A binder for LGG-1, an Atg8-family autophagy protein, has to cover greasy patches that lie among lysines and arginines. The site spans an exposed strand edge, whose backbone offers hydrogen bonds, and a neighbouring helix that presents both hydrophobic and polar side chains. The chemical problem is to bury the nonpolar surface without leaving the polar groups around it short of partners.

Target sequence: MKWAYKEENNFEKRRAEGDKIRRKYPDRIPVIVEKAPKSKLHDLDKKKYLVPSDLTVGQFYFLIRKRIQLRPEDALFFFVNNVIPQTMTTMGQLYQDHHEEDLFLYIAYSDESVYGGEVEKKE

Starting minibinder, 93 residues: SDDDDYEDYVTDKELLKDEGLADFGIKYFKAKIKLLREDPTGTESEIEIIVEEFMYVYKFFMKYGDKEAREEFRELRKEFREAVREARRRRQQ

The two are predicted to dock like this:
């Protein structure tokens, strides 16, 4: 995935920010949330989130549904390292397992269960 | 400056103060109740996913919701449990 946050901020800047936020708010999880490339969903107005460690993925999913104003019948999927996380996982556990070297957790969201698929060569 | 750089962040406080969050949740789960009642083809796994989803949202509002939200979700839980029971009963027939 091509993350806008990474395009707008080089690694040194992101790592410095991550270090600062983790030091200042050790009980909070810094998360970058961006729309997957081919999704038809609305973009979020902000991409940086700071959430409690004990918040579950399912609870965060619910909050994001509200923030992008999804109808109950609309599909929403999260992807972390191209895998859909389990809803009972806490954000803290997800961070421990999947944070990047800049100390942010990256979550993509989509209306499709297939993460940003590339067109395969015809053979 | 070293002021609050976190003003760029959406925090749990901002998310919790989002107007209409409880109303959104009530509408969301009323739609799930309707789905449970009207879709006879749902599997037990699908029902359990909806039940788990409701439980973590219910716990969220009991912890962070105001009095009105807590009362609304308590009433919703009664209807939700009935719909789940009905859906499970149909699967056994």
């Amino acid at each position: 995935m091509k993350w806008a946050y990474k395009e707008e901020n080089n690694f040194e800047k992101r790592r410095a920010e991550g270090d600062k936020i983790r030091r200042k708010y050790p009980d909070r999880i810094p998360v970058i949330v961006e729309k997957a490339p081919k999704s038809k969903l609305h973009d979020l107005d902000k991409k940086k989130y700071l959430v409690p460690s004990d918040l579950t993925v399912g609870q965060f999913y619910f909050l994001i549904r509200k923030r992008i104003q999804l109808r109950p019948e609309d599909a929403l999927f999260f992807f972390v390292n191209n895998v859909i996380p389990q809803t009972m996982t806490t954000m803290g556990q997800l961070y421990q397992d999947h944070h990047e070297e800049d100390l942010f957790l990256y979550i993509a969201y989509s209306d499709e269960s297939v993460y940003g698929g590339e067109v395969e060569k015809k053979e | 400056s070293d002021d609050d750089d976190y003003e760029d962040y959406v925090t749990d406080k901002e998310l919790l103060k989002d107007e209409g969050l409880a109303d959104f949740g009530i509408k969301y789960f009323k739609a799930k109740i309707k789905l449970l009642r009207e879709d006879p083809t749902g599997t037990e796994s699908e029902i359990e996913i909806i039940v788990e989803e409701f439980m973590y949202v219910y716990k969220f509002f009991m912890k962070y919701g105001d009095k009105e939200a807590r009362e609304e979700f308590r009433e919703l839980r009664k209807e939700f449990r009935e719909a789940v029971r009905e859906a499970r009963r149909r699967r056994q027939q």

All structures and outcomes here come from computational prediction rather than measurement, and real binding may differ.

In the starting model, a binder loop carrying Y9 and V10 runs along the target strand at K48 to L50. The binder's third and fourth helices gather around target F62 and L63, while acidic binder residues pair with the surrounding positive charges. Each step makes one substitution in the template, meaning the best design so far, and is judged against it.

In the first step, F60Y reduces predicted binding. Binder F60, on the fourth helix, rests against target L55, Q59 and L63, and tyrosine keeps the same neighbours. Its hydroxyl may be poorly accommodated beside the leucines. Contacts also disappear elsewhere, including the backbone hydrogen bond from binder D12 to target L50, so the cost need not be purely local. The starting design remains the template.

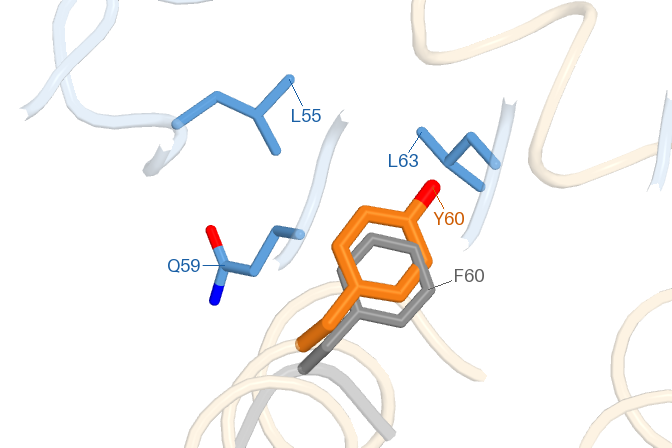
Binder F60Y beside target L55, Q59 and L63, with the old side chain in gray, the new one in orange and target residues in blue. The close-ups each come from a single predicted structure, whose polar contacts are dashed; the text counts only contacts that most of the models share.

G25I, on the third helix, underperforms in silico. Glycine only grazes target F62, whereas isoleucine lies against the ring. Binder Y28 and F29 also come into contact with F62, but binder L21 and F24 lose it. The added bulk appears to rearrange an existing hydrophobic cluster for the worse, and glycine is kept.

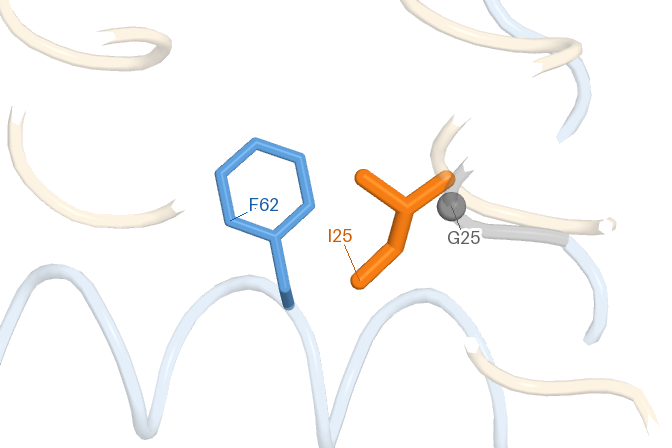
Binder G25I next to target F62.

G20W is predicted to be damaging as well and is set aside. This position, in the loop before the binder's third helix, has only marginal contact with target K66 as either glycine or tryptophan. The contacts do not explain the result, although the loop may depend on the backbone freedom of glycine.

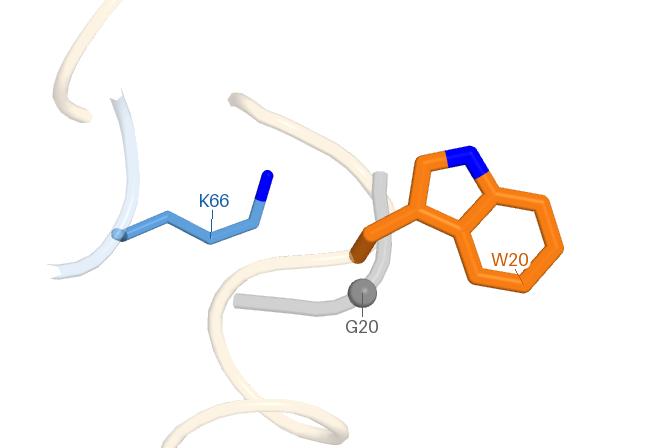
The G20W substitution with target K66.

With V10P, computed binding goes down sharply. Binder V10 fits against target K46, Y49 and R67, and its backbone hydrogen-bonds to those of target K48 and L50. The variant cannot be placed reliably on the target, so its contacts are unknown. Proline has no amide hydrogen and restricts the backbone, which probably disrupts this strand pairing. Valine stays.

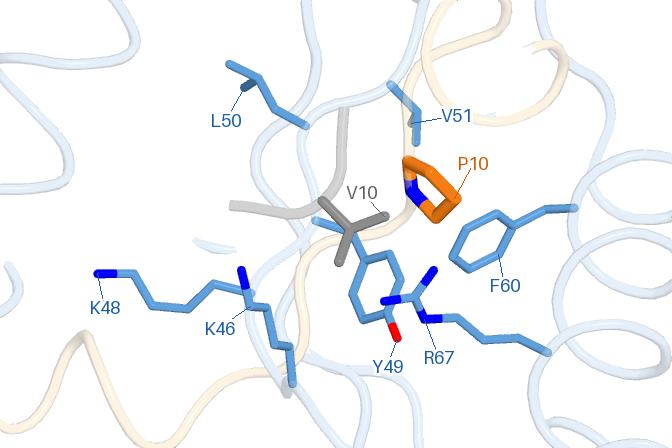
V10P laid onto the earlier design's pose, among target K46, K48, Y49, L50 and R67.

Predicted affinity decreases with K32I, on the third helix. Lysine just brushes target P72, and isoleucine makes fuller contact with it, so the interface offers no clear reason for the loss. A β-branched residue may suit this helical position less well than lysine, which the template retains.

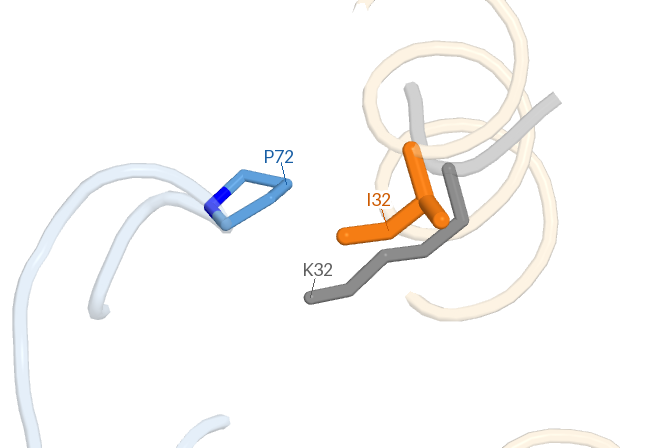
Binder K32I near target P72.

E14M leaves predicted binding unchanged. Glutamate, on the binder's second helix, forms a salt bridge with target R67, while methionine finds no lasting partner. That ion pair seems to contribute little net benefit, as is common where water competes for the charges. With no gain, the substitution is not carried forward.

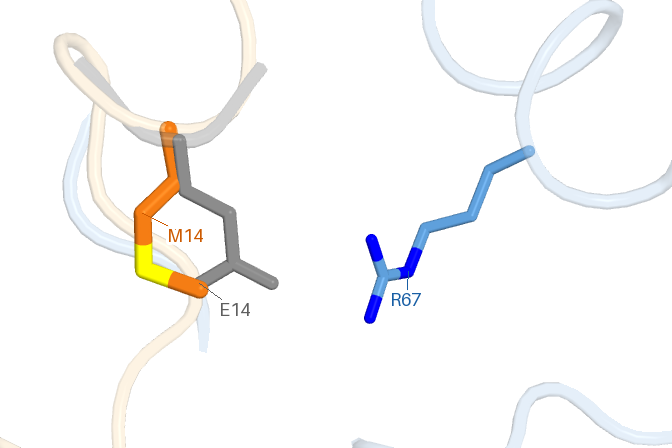
Binder E14M alongside target R67.

V10L is predicted to be tolerated, without displacing the template. Leucine preserves the backbone hydrogen bonds to target K48 and L50 and still touches target Y49 and R67. Contact with target K46 is lost, as is the salt bridge from binder E14. The backbone pairing appears to matter more here than the exact shape of the side chain.

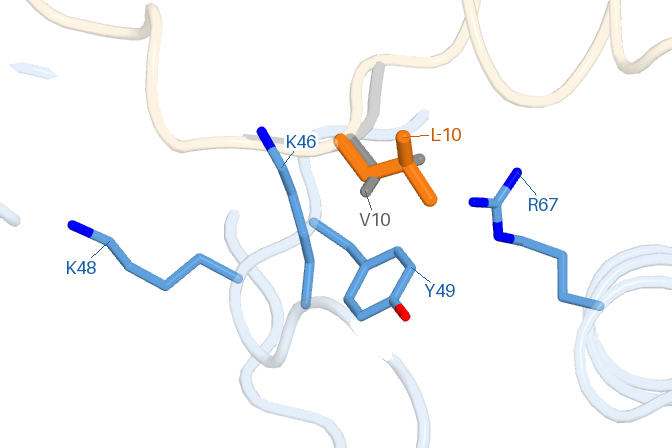
The V10L substitution with target K46, K48, Y49 and R67.

Enlarging an aromatic residue on the third helix, F24W, lowers predicted affinity. Both rings lie against target F62, R65 and K66, and the variant even adds a hydrogen bond from binder E52 to target T87. These contacts leave the decrease unexplained; the indole may simply fit the space less well. Phenylalanine is retained.

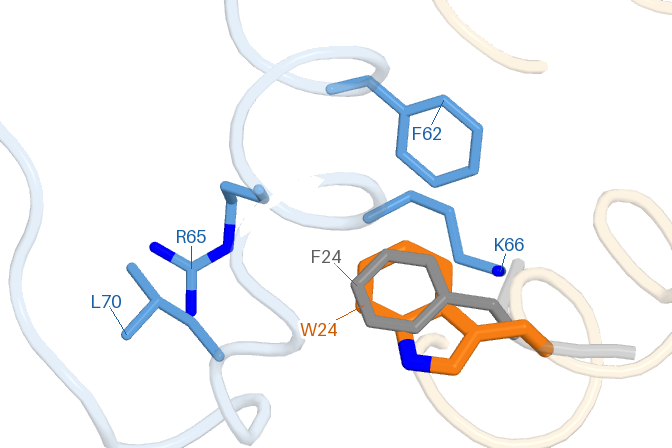
Binder F24W among target F62, R65, K66 and L70.

E7Y is predicted to be severely damaging and is dropped. Glutamate, on the binder's first helix, makes only glancing contact with target K46, and the tyrosine variant yields no dependable bound structure. Removing a negative charge near a lysine, or adding bulk just ahead of the strand-pairing loop, could contribute, but so slight a contact does not account for so large an effect.

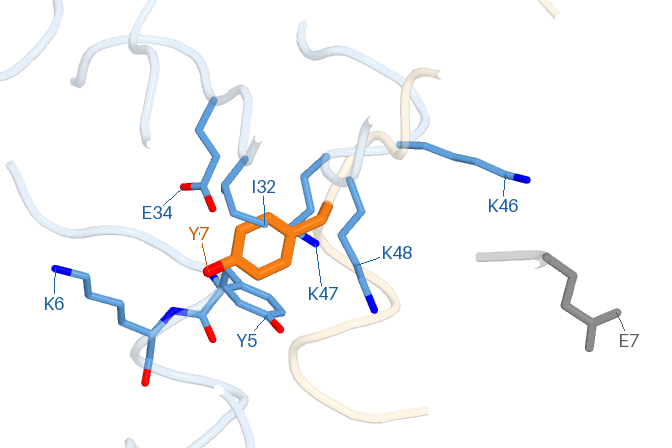
E7Y superimposed on the earlier design's pose, with target residues including E34, K46, K47 and K48.

Y56N greatly improves predicted binding and becomes the new template. Tyrosine, on the fourth helix, spreads across target G58, Q59, T87 and M88. Asparagine gives up much of that coverage, keeps the G58 contact and the backbone hydrogen bond with Q59, and adds a hydrogen bond to target T56. Binder E52 also gains one to target T87. This edge of the site seems to prefer a smaller polar partner to a bulky ring.

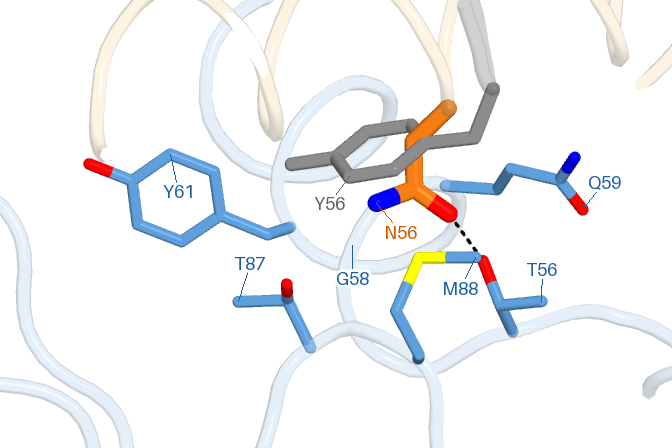
Binder Y56N with target T56, G58, Q59, T87 and M88.

On this template, N56E makes no appreciable difference to computed binding. Like asparagine, glutamate hydrogen-bonds to target T56, touches G58 and keeps the backbone bond with Q59. The bond from binder E52 to target T87 disappears without evident cost. This suggests that the shared features, a T56 hydrogen bond and the absence of the ring, matter more. Asparagine is carried forward.

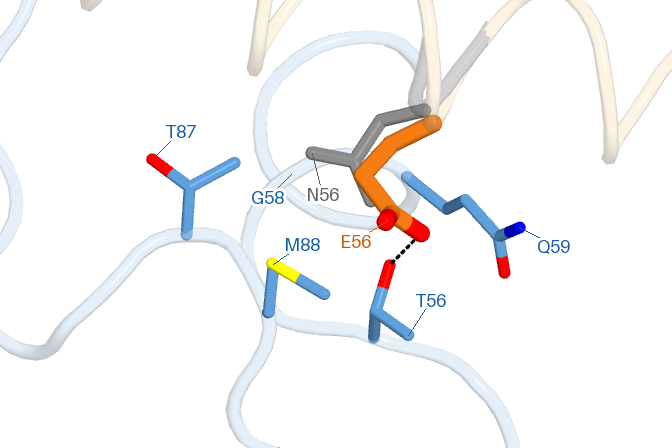
The N56E substitution beside target T56, G58, Q59, T87 and M88.

Predicted affinity holds steady with the neighbouring substitution V57I. Valine contacts target F62, and isoleucine reaches target Q59 as well. Binder N56 adjusts, trading its contact with target G58 for one with M88 and a further hydrogen bond to Q59. The changes may offset one another, and the template keeps valine.

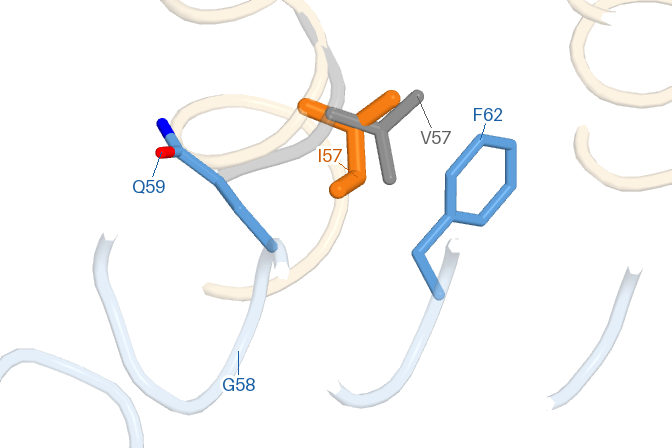
Binder V57I with target G58, Q59 and F62.

V10I performs about as well as the template in silico and is not adopted. Isoleucine reproduces valine's contacts with target K46, Y49 and R67 and its backbone pairing with K48 and L50. The salt bridge between binder E14 and target R67 is again lost, consistent with a minor role for that pair.

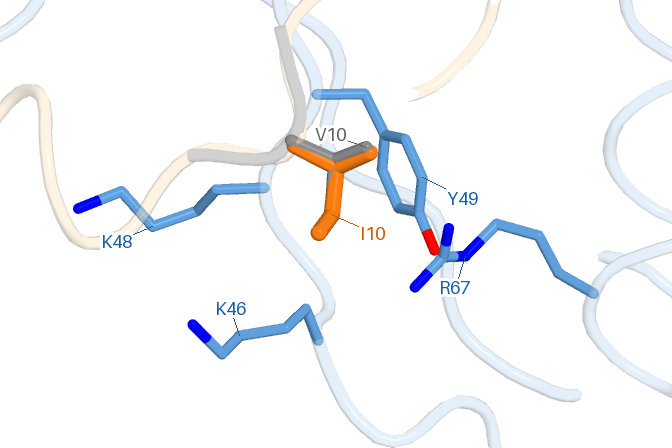
Binder V10I against target K46, K48, Y49 and R67.

Computed binding goes up with L16F, which joins Y56N in the template. Leucine, on the second helix, makes no persistent contact with the target, whereas phenylalanine reaches target P52, L55 and L63. Binder F60 already touches both of those leucines, so the new ring probably extends a hydrophobic cluster, and it does so without displacing other contacts.

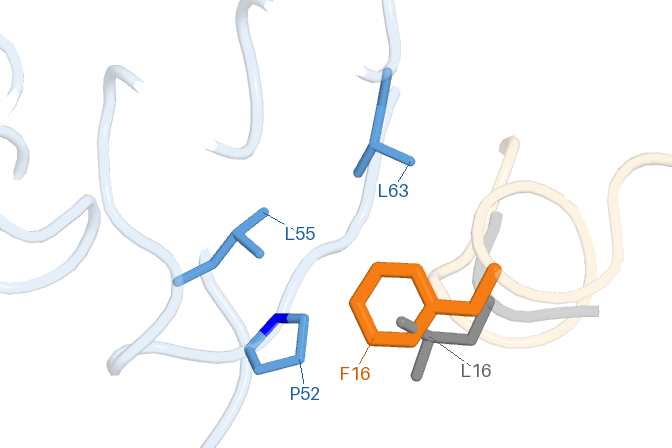
Binder L16F with target P52, L55 and L63.

K32M is neutral for predicted binding, and lysine stays. Methionine, like lysine, only skims target P72. Farther away, binder D2 loses a salt bridge to target K20 while binder D5 gains one to target K24. The contrast with isoleucine, although tested on an earlier template, suggests that an unbranched side chain matters more here than a positive charge.

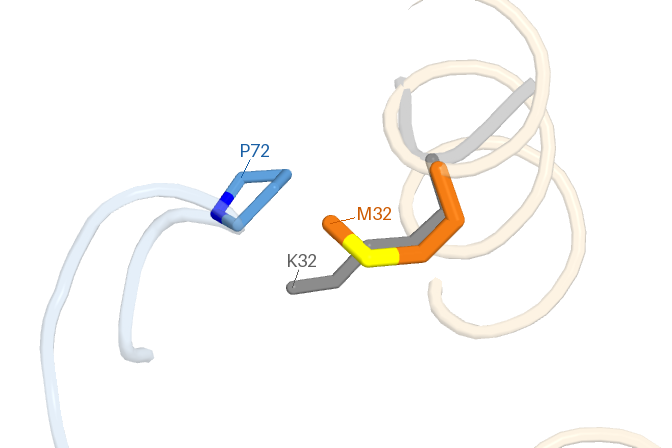
The K32M substitution near target P72.

F60V underperforms the template in silico and is discarded. Valine still touches target Q59 but falls short of L55 and L63, both of which phenylalanine covers. Contacts along the binder's first helix also shift. Together with the tyrosine result, this points to a position that needs both the reach of a ring and a nonpolar tip.

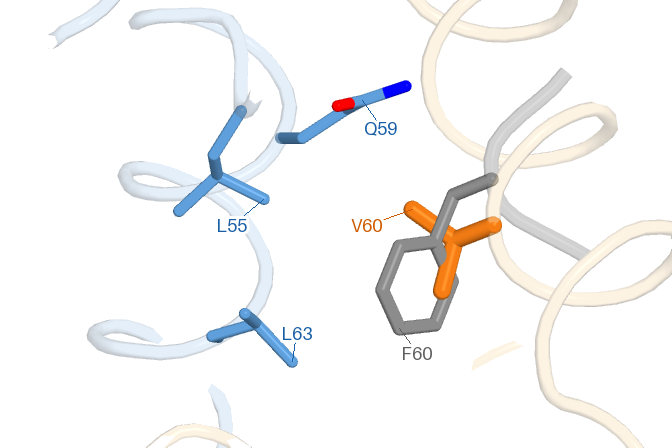
Binder F60V beside target L55, Q59 and L63.

E19W is predicted to be tolerated but brings no advantage, so the template stands. This binder loop residue hydrogen-bonds to target K66 through its backbone, which tryptophan does equally well, and that probably explains the indifference to side chain. Elsewhere, binder D2 loses its salt bridge with target K20, while binder D5 no longer sits near the like charge of target E17.

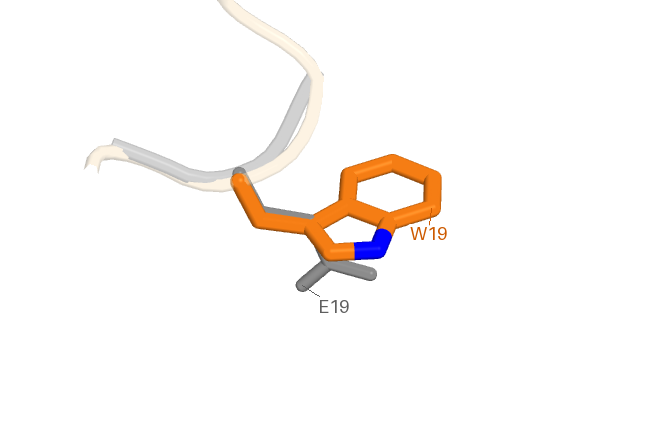
Binder E19W, with no target residue close enough to be drawn.

The best design overall is Y56N+L16F, whose predicted binding is greatly improved over the start.

Final sequence: SDDDDYEDYVTDKELFKDEGLADFGIKYFKAKIKLLREDPTGTESEIEIIVEEFMNVYKFFMKYGDKEAREEFRELRKEFREAVREARRRRQQ

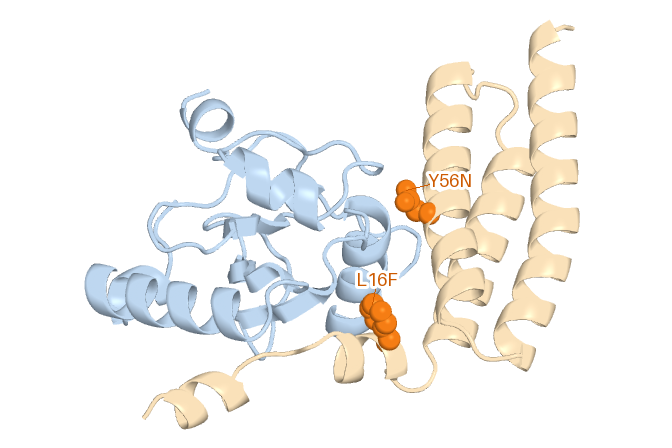
The final complex, with the target in pale blue, the binder in pale orange and the side chains that differ from the start as orange spheres.

The predictions favor a binder that pairs its backbone with the target strand at K48 and L50. At binder position 10, valine, leucine and isoleucine all serve, whereas proline is strongly disfavored. Beside it, binder Y9 lies among target I21, L50 and F104 and hydrogen-bonds to E17, although no step tests its importance. The hydrophobic surface at target P52, L55 and L63 is best covered, among the residues tried, by phenylalanines at binder positions 16 and 60. Around target F62, the models favor keeping binder F24 and G25, with valine or isoleucine at position 57.

At the polar edge, binder position 56 does best with a side chain such as asparagine or glutamate that can hydrogen-bond to target T56. Acidic binder residues are not all equivalent: E14 and E19 accept the replacements tried, while tyrosine in place of E7 carries a large predicted cost. The predictions also argue against tryptophan at binder position 20 or 24, isoleucine at 25 or 32, and either an added hydroxyl or a shorter side chain at 60. Extra hydrophobic bulk appears to help where it reaches available nonpolar surface and leaves the neighbouring contacts intact.